Our starting design is an antibody Fv that sits against a helix and a nearby loop and strand of the Stage 0 sporulation protein A homolog from Bacillota.

The target sequence: MEVIYSILFVDDEINVLNSLKRGVREESYKTFFALSGKEALEILEREEINVIITDAGMPEMNGLTLLNIVKKKYPHIVRMMLSGDSGMPQIGDSIKIGDVFKVINKPWKLEDELKVSIKEAIKYYKQQIK

The starting design: VH: EVQLVESGGGLVKPGGSLKLSCAASGFTFSDFDMSWVRQTPEKRLEWVATINDDGSETYYPDSVKGRFTISRDNAKNSLYLQMSSLRSEDTAMYYCARELLLPFGSYLMDYWGQGTSVTVSS VL: EIVLTQSPALMAASPGEKVTITCSVSLSVSESLFFWYQQKSETSPKPWIYGASNRVSGVPVRFSGSGSGTSYSLTISSMEAEDAATYYCQQDQSGISTFGGGTKLEIK

A model of the two together, with the target as the first chain:
């Protein structure tokens, strides 16, 4: 009866991943962490991931590139992006509805918004599987 | 196939009470938010209530708040609307609808039942 | 409360004609929270357009939606007899949902 969902966080900054790890410690889902798009894809090869959340600006493989690969290879994985750059394009400018489930801007209360968005992403995942 | 079947409508006097039911099948009921929407004799559509997937949150417009209570029993795949202090303006066809979560936090009422008729008349 | 005003309330079109139905919104709403429904006589409403411009699966390509902010439109590029129905716009800003008054579209 109890299903445990797995969330993959991707960010090239270790301090961001450590902050996320601490912030979601008490949540009911299992968490995985990657420092790059390449590492994220390696984790996806060996782990059952339901939701992927990636930073937009990463060296070598940026978040949008990563999510396009995930969309093609793992279409049921719910894709979200974190953007902390005020100059980054917003939804409707360069990111279409089918590309990601949600883009989260990094306000100073990111943790509270992030947890709500993960709950929504899990709900969306459950509605997609049949 | 997704099916939603409402029941429990009827004729009731002003100030009375009525409980509507909606039987769901063809999908995992407990994964979806659910709503009641009514259509007046003038053919206006009015949202009446929404309940989230586990039943922990409910929402109402001011017009029915305090008089109507939405509830669900996920073990029975059933949605309910308890109506009290009924008024003539509550006369309508009452539909239950499934709420499909879309990207960017919006919801689409993607499946509607056939409706059950409620008439409030002295 | 966000009020949606549809225009016209009633219209008729011959087969092949272009039809445009408008929905005016009292406050600006996000496109992602704007919807259209089709309702035929004696049946429940059906979802038709979501996110202002995206057709629900099974909706004929002759239907298109457009608009932003306070002004939205539903267009039928070439009217067919089966398109005779009442069309409702809906907004869901802030989780408080309201509907337009409907546009009854008849075939000539």
């Amino acid at each position: 009866m109890e299903v445990i969902y797995s969330i993959l966080f991707v960010d090239d900054e270790i301090n961001v991943l450590n902050s996320l790890k601490r912030g979601v410690r008490e949540e009911s889902y299992k968490t995985f962490f990657a420092l790059s798009g390449k590492e994220a894809l390696e984790i996806l090869e060996r782990e059952e991931i339901n939701v992927i959340i990636t930073d937009a600006g990463m060296p070598e493989m940026n978040g949008l590139t990563l999510l396009n690969i995930v969309k093609k290879k793992y279409p049921h994985i719910v894709r979200m992006m974190l953007s902390g750059d005020s100059g980054m394009p917003q939804i409707g400018d360069s990111i279409k509805i089918g590309d990601v489930f949600k883009v989260i801007n990094k306000p100073w209360k990111l943790e509270d918004e992030l947890k709500v968005s993960i709950k929504e992403a899990i709900k969306y995942y459950k509605q997609q599987i049949k | 196939e997704v099916q939603l079947v409402e029941s429990g409508g009827g004729l009731v006097k002003p100030g009375g009470s009525l409980k509507l039911s909606c039987a769901a099948s063809g999908f995992t009921f407990s994964d979806f938010d659910m709503s009641w929407v009514r259509q007046t004799p003038e053919k206006r559509l009015e949202w009446v209530a929404t309940i989230n997937d586990d039943g922990s949150e409910t929402y109402y417009p001011d017009s029915v708040k305090g008089r109507f209570t939405i509830s669900r029993d996920n073990a029975k795949n059933s949605l309910y609307l308890q109506m009290s202090s009924l008024r003539s303006e509550d006369t309508a066809m009452y539909y239950c609808a499934r709420e499909l979560l879309l990207p960017f936090g919006s919801y689409l009422m993607d499946y509607w039942g056939q409706g059950t008729s409620v008439t409030v008349s002295s | 409360e966000i009020v949606l005003t549809q225009s016209p309330a009633l219209m008729a079109a011959s087969p092949g004609e272009k039809v445009t139905i408008t929905c005016s919104v009292s406050l600006s709403v996000s496109e992602s929270l704007f919807f259209w429904y089709q309702q035929k006589s004696e049946t429940s409403p059906k979802p038709w357009i979501y996110g202002a411009s995206n057709r629900v699966s099974g909706v004929p390509v002759r239907f298109s939606g457009s608009g932003s902010g306070t002004s939205y439109s539903l267009t039928i590029s070439s009217m067919e007899a089966e398109d005779a129905a009442t069309y409702y716009c809906q907004q869901d800003q802030s989780g408080i949902s309201t509907f337009g008054g409907g546009t009854k579209l008849e075939i000539k």

All structures and effects here come from a prediction model, and real binding may differ. Numbering is sequential along each chain. Antibody residues are marked VH or VL, and unmarked residues are the target's.

VH CDR3 provides most of the interface, with VH Leu101 lying against the helix and VH Phe104 pairing its backbone with that of Phe101. VH CDR1 adds salt bridges to Lys123 and Lys126. Each step modifies the parent sequence, meaning the best design so far.

We begin with proline in place of VH Glu99, which grazes Gln127, and arginine in place of VH Leu101, which rests on Phe101, Glu120, Lys123 and Tyr124. The design ranks far worse and cannot be reliably placed. Arginine may be repelled by Lys123, or proline may distort the loop.

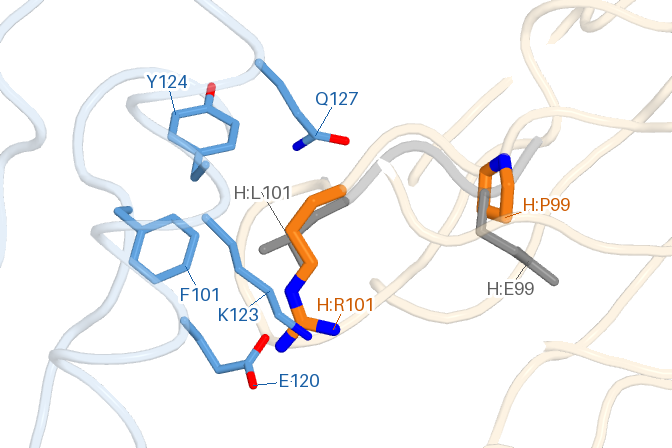
Arginine in place of VH Leu101 and proline in place of VH Glu99 near Lys123 and Gln127, with old side chains gray, new ones orange and target residues blue. Dashes in these pictures mark polar contacts in a single prediction; the text goes by what most predictions agree on, which may be fewer bonds.

Next comes tyrosine in place of VH Asp31, the salt-bridge partner of Lys126, with arginine in place of VH Tyr107, which hydrogen-bonds to Lys123. The predicted effect is positive, and this becomes the parent sequence. The tyrosine lies against Lys126 and keeps the backbone hydrogen bond to Gln127, while the arginine finds no lasting partner. A ring may suit the lysine's hydrocarbon stem.

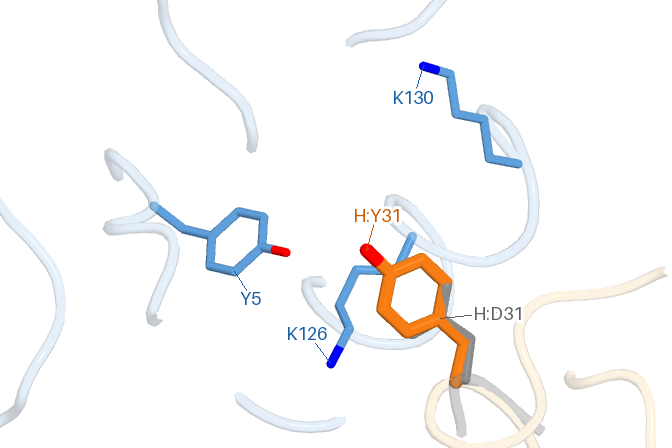
Tyrosine in place of VH Asp31, near Tyr5, Lys126 and Lys130.

Now we take leucine in place of VH Glu99, at the edge of Gln127, and serine in place of VH Gly105, which has no stable contact. The pair comes out ahead in the prediction and is carried forward. Leucine still only grazes Gln127, but serine hydrogen-bonds to Lys102 and Glu120. Its hydroxyl is a plausible cause, though either replacement could contribute.

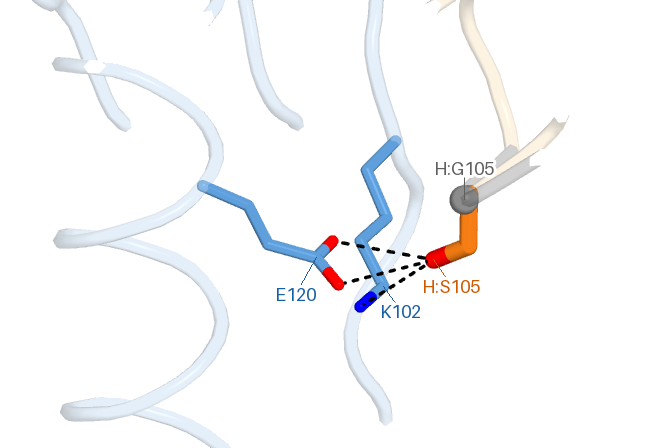
Serine in place of VH Gly105, near Lys102 and Glu120.

Consider aspartate in place of VH Tyr31, which leans on Lys126, and threonine in place of VH Ser105, the partner of Lys102 and Glu120. The modelled interaction gets much weaker. Aspartate forms salt bridges with Lys126 and Lys130, but the packing and backbone bond there disappear, and threonine loses the serine's hydrogen bonds. Charge pairing apparently cannot cover those losses.

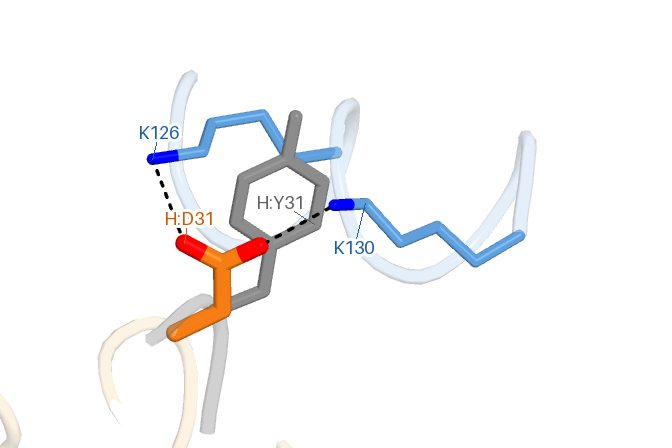
Aspartate in place of VH Tyr31, near Lys126 and Lys130.

This step puts valine in place of both VH Leu99, which brushes Gln127, and VH Leu102, which brushes Phe101 and Tyr124. It is expected to hurt greatly. The valines keep those faint contacts, while VH Pro103 trades Phe101 for Ile97. That hardly explains the drop, so perhaps branching near the backbone disturbs the loop.

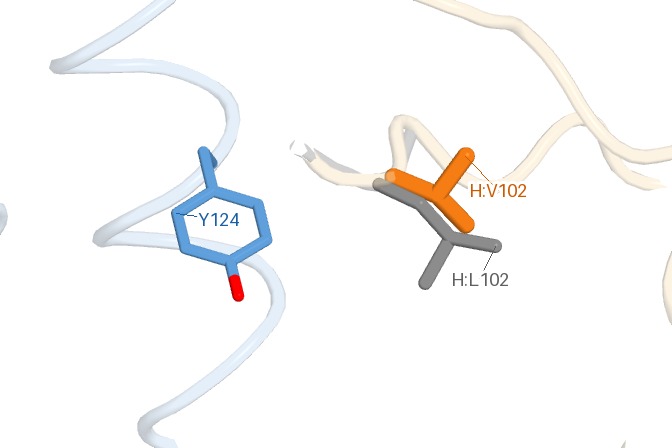
Valine in place of VH Leu102, near Tyr124.

Then we have aspartate in place of VH Tyr31, on Lys126, and tyrosine in place of VH Leu101, which spans Phe101 and the helix. This falls far behind in the prediction. Aspartate pairs with Lys126, and the new tyrosine holds Glu120 and Lys123 but misses Phe101 and Tyr124. Its ring may fit poorly between them.

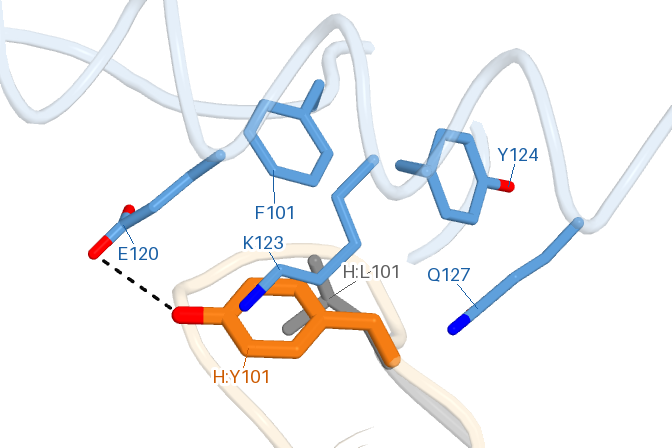
Tyrosine in place of VH Leu101, near Phe101, Lys123 and Tyr124.

What about valine in place of VH Phe32, which covers Gln127, and asparagine in place of VH Asp53, which touches Lys123? The design ranks worse. Asparagine keeps its contact, but valine leaves Gln127, VH Tyr31 loses its backbone bond, and VH Leu101 leaves Phe101. The phenyl ring may brace its neighbours.

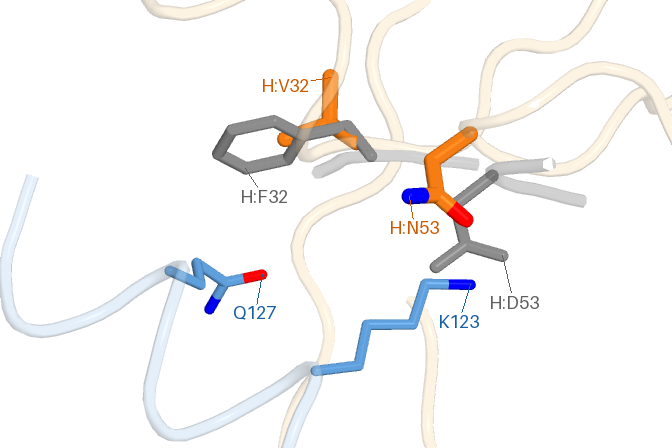
Asparagine in place of VH Asp53 and valine in place of VH Phe32, near Lys123 and Gln127.

Staying at Gln127, we put glutamine in place of VH Phe32, which presses on it, and valine in place of VH Leu99, which skims it. The predicted effect is negative. Both new residues scarcely reach Gln127, and the backbone bond from VH Tyr31 goes again, consistent with a bracing role for the ring.

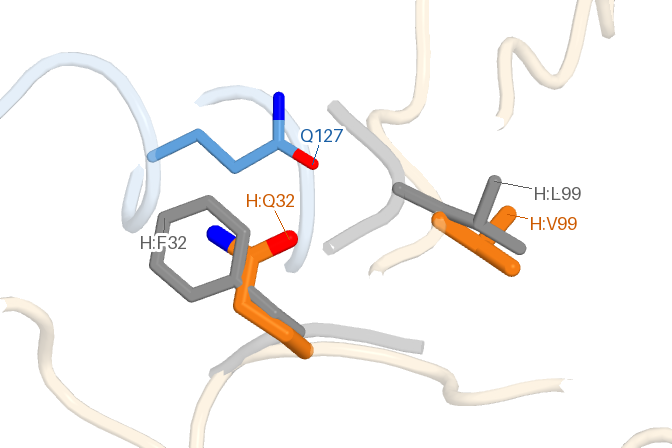
Glutamine in place of VH Phe32 and valine in place of VH Leu99, near Gln127.

Another step brings alanine in place of VH Leu99, lightly touching Gln127, and phenylalanine in place of VH Leu102, lightly touching Phe101 and Tyr124. It ranks much worse, with no dependable bound structure. These leucines may matter through loop shape more than direct contact.

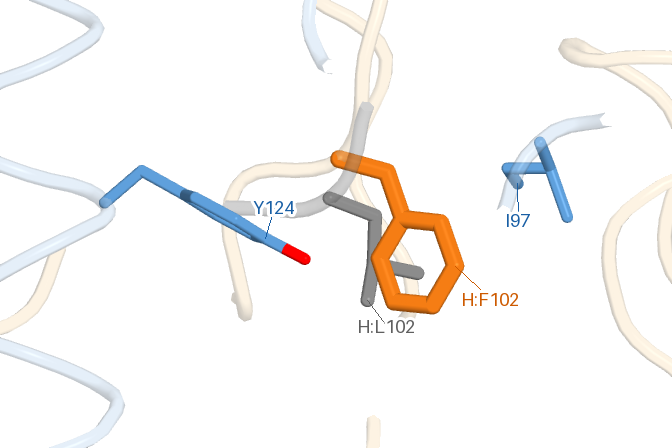
Phenylalanine in place of VH Leu102, near Ile97 and Tyr124.

Here we combine aspartate in place of VH Tyr31, glutamate in place of VH Leu101 and glycine in place of VH Pro103. The tyrosine meets Lys126, while leucine and proline share Phe101 and Tyr124. The predicted effect is strongly negative, and the antibody's position becomes uncertain. Charge in a hydrophobic patch and a looser loop are both possible causes.

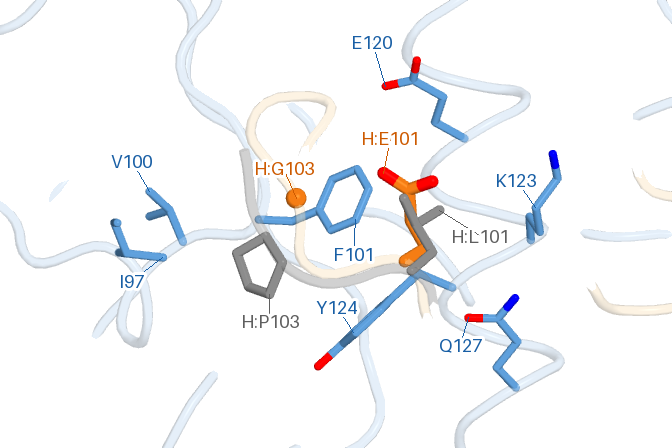
Glutamate in place of VH Leu101 and glycine in place of VH Pro103, near Phe101 and Tyr124.

Take valine in place of VH Thr28, which lacks a regular partner, threonine in place of VH Tyr31, on Lys126, and aspartate in place of VH Leu101, on Phe101 and the helix. This comes out far behind in the prediction. No trustworthy contacts emerge, but a short acid probably cannot reproduce leucine's packing.

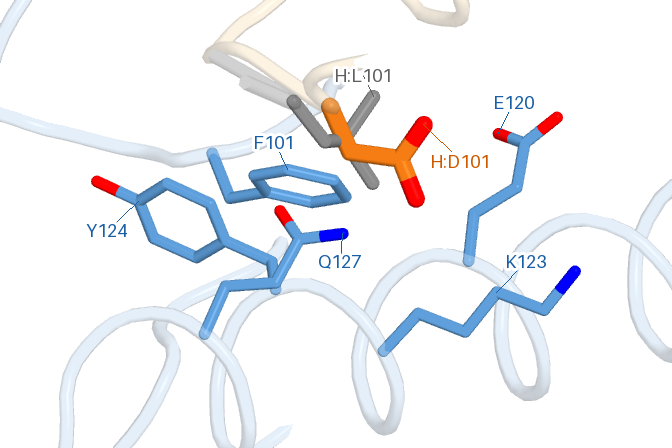
Aspartate in place of VH Leu101, near Phe101, Glu120 and Tyr124.

Aspartate in place of VH Tyr31, on Lys126, now accompanies threonine in place of VL Asn54, which grazes Ile97. The modelled interaction gets weaker. Aspartate bridges to Lys126 but lacks the backbone bond to Gln127, threonine makes no lasting contact, and VH Leu101 leaves Tyr124. This again suggests a preference for the tyrosine, without isolating it.

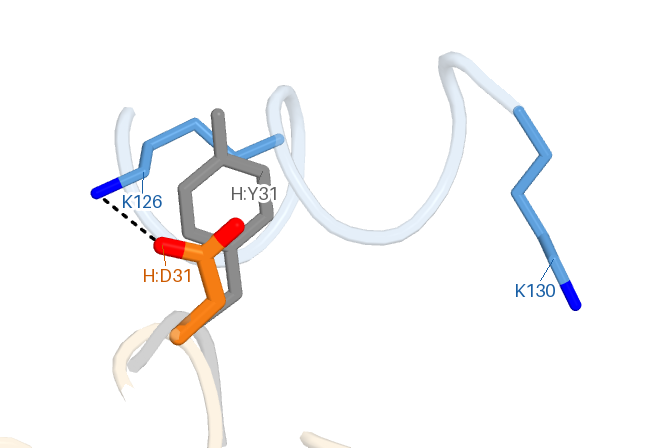
Aspartate in place of VH Tyr31, beside Lys126 and Lys130.

We move to threonine in place of both VH Pro103, which rests on Phe101 and Tyr124, and VH Ser105, which bonds to Lys102 and Glu120. The ranking is essentially unchanged, so the parent sequence stays. The antibody shifts, and VH Thr103 hydrogen-bonds to the backbone of Val100 and Phe101 while VH Thr105 disengages. Gains and losses may cancel.

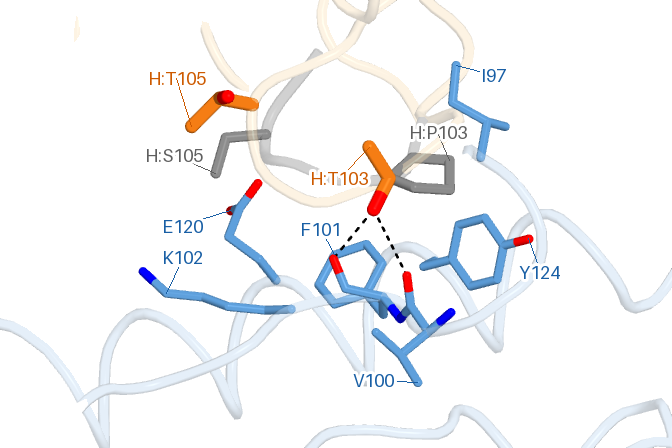
Threonine in place of VH Pro103 and VH Ser105, near Val100, Phe101, Lys102 and Glu120.

Next we put lysine in place of VH Leu100, on Gln127, aspartate in place of VH Pro103, on Phe101 and Tyr124, and isoleucine in place of VL Val29, which has no stable contact. The combination is expected to help and becomes the parent sequence. Lysine skims Gln127 and Gln128, aspartate rests on Phe101, and isoleucine stays unengaged. As the antibody shifts, VH Asp53 forms a salt bridge with Lys123, VH Leu102 meets Ile97, and VH Phe104 settles on Phe101. This may outweigh the contacts that VH Leu101 and VH Ser105 give up, though no single replacement can be credited.

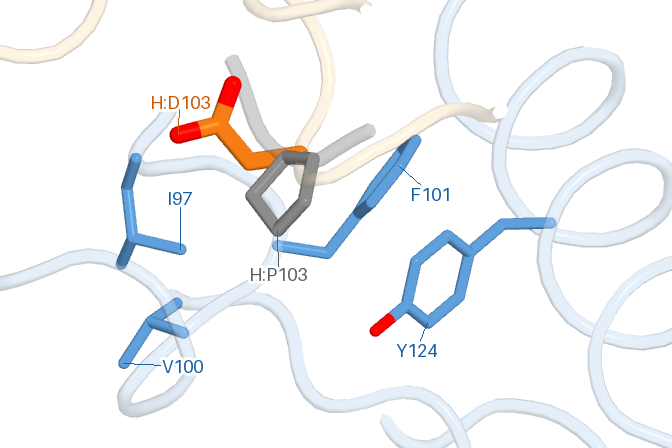
Aspartate in place of VH Pro103, near Ile97, Phe101 and Tyr124.

Now comes glutamate in place of VH Phe104, which covers Phe101, Lys102, Val116, Ser117 and Glu120. It arrives with asparagine in place of VL Leu33 and tyrosine in place of VL Gln93, both unengaged positions. The design ranks worse. Glutamate gains a salt bridge to Lys102 and a hydrogen bond to Ser117 but loses Val116 and the backbone pairing, while the VL residues remain free. The site seems to prefer a hydrophobic ring.

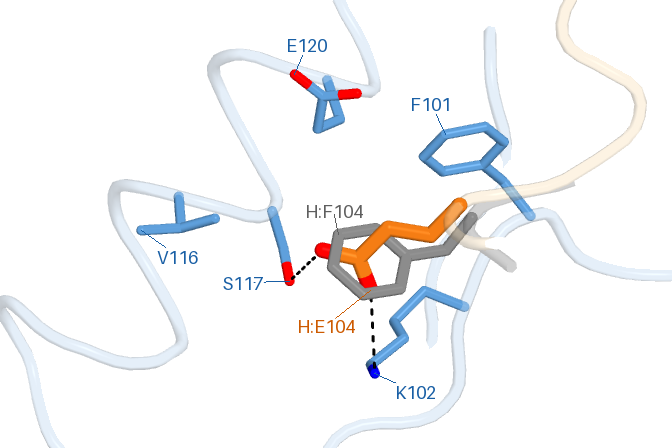
Glutamate in place of VH Phe104, near Lys102, Val116 and Ser117.

Consider tyrosine in place of both VL Ser32, which touches Ile97, and the unengaged VL Gln93. This comes out behind in the prediction. VL Tyr32 reaches Ile91 as well as Ile97, and VL Tyr93 stays free. However, VH Leu102 leaves Ile97 and VH Phe104 loses its packing against Phe101 and Lys102, so the added bulk may displace VH CDR3.

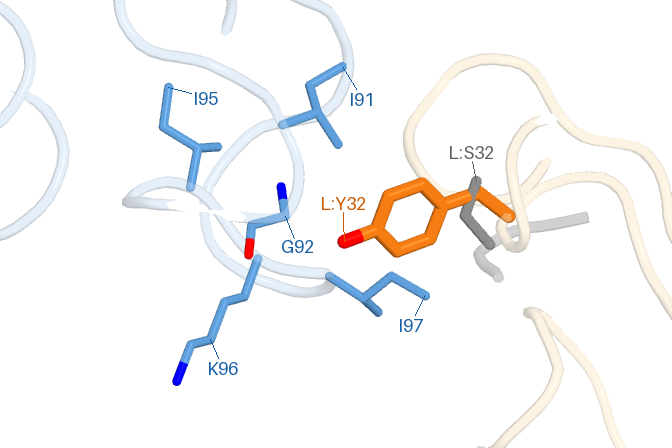
Tyrosine in place of VL Ser32, near Ile91, Ile95 and Ile97.

Then we put proline in place of VH Asp103, on Phe101, and asparagine in place of VL Leu33, which has no regular partner. The pair is expected to hurt. Proline regains Tyr124 and asparagine stays free, while VH Leu102 leaves Ile97 and VH Phe104 lifts off Phe101 and Val116. Aspartate may support the better arrangement, although the VL replacement could also be responsible.

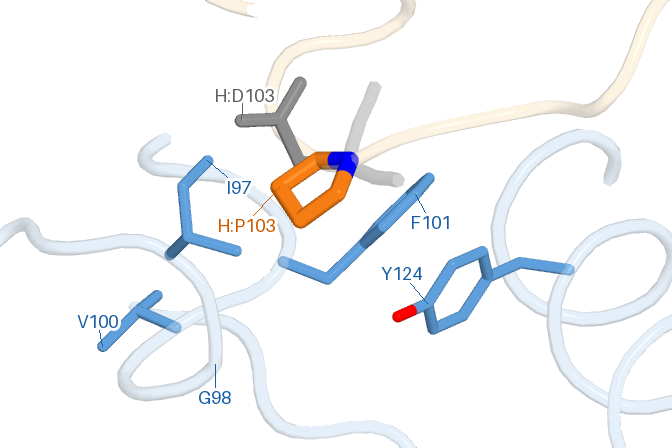
Proline in place of VH Asp103, near Ile97, Phe101 and Tyr124.

The best design overall therefore carries VH Tyr31, VH Leu99, VH Lys100, VH Asp103, VH Ser105, VH Arg107 and VL Ile29. It ranks far better than the start, and its interface is predicted with confidence.

Its sequence: VH: EVQLVESGGGLVKPGGSLKLSCAASGFTFSYFDMSWVRQTPEKRLEWVATINDDGSETYYPDSVKGRFTISRDNAKNSLYLQMSSLRSEDTAMYYCARLKLLDFSSRLMDYWGQGTSVTVSS VL: EIVLTQSPALMAASPGEKVTITCSVSLSISESLFFWYQQKSETSPKPWIYGASNRVSGVPVRFSGSGSGTSYSLTISSMEAEDAATYYCQQDQSGISTFGGGTKLEIK

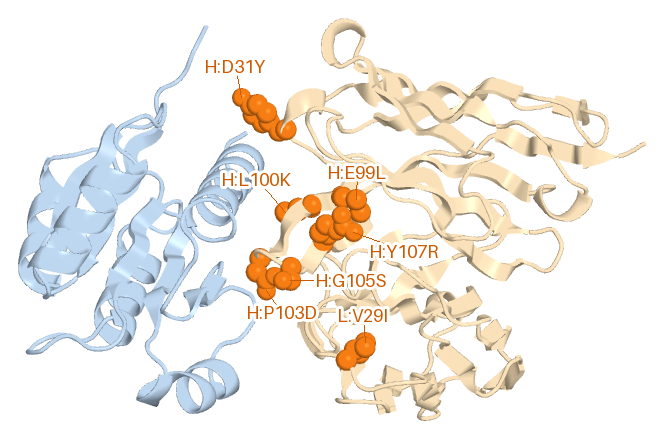
The final complex, with the target pale blue, the antibody pale orange and the changed side chains as orange spheres.

So what does this target want? Every step mixes replacements, so these preferences are inferences. Along the helix, the predictions favor aromatic rings at VH 31 and VH 32 against Lys126 and Gln127, acids at VH 33 and VH 53 for Lys123, and leucine at VH 101 against Tyr124. Around Ile97, Phe101 and Lys102, they favor leucine at VH 102, aspartate at VH 103, phenylalanine with its backbone pairing at VH 104, and small serines at VH 105 and VL 32. They disfavor charge or extra bulk at VH 101, shortening VH Leu99, and giving up aromatic packing and backbone hydrogen bonds for a salt bridge.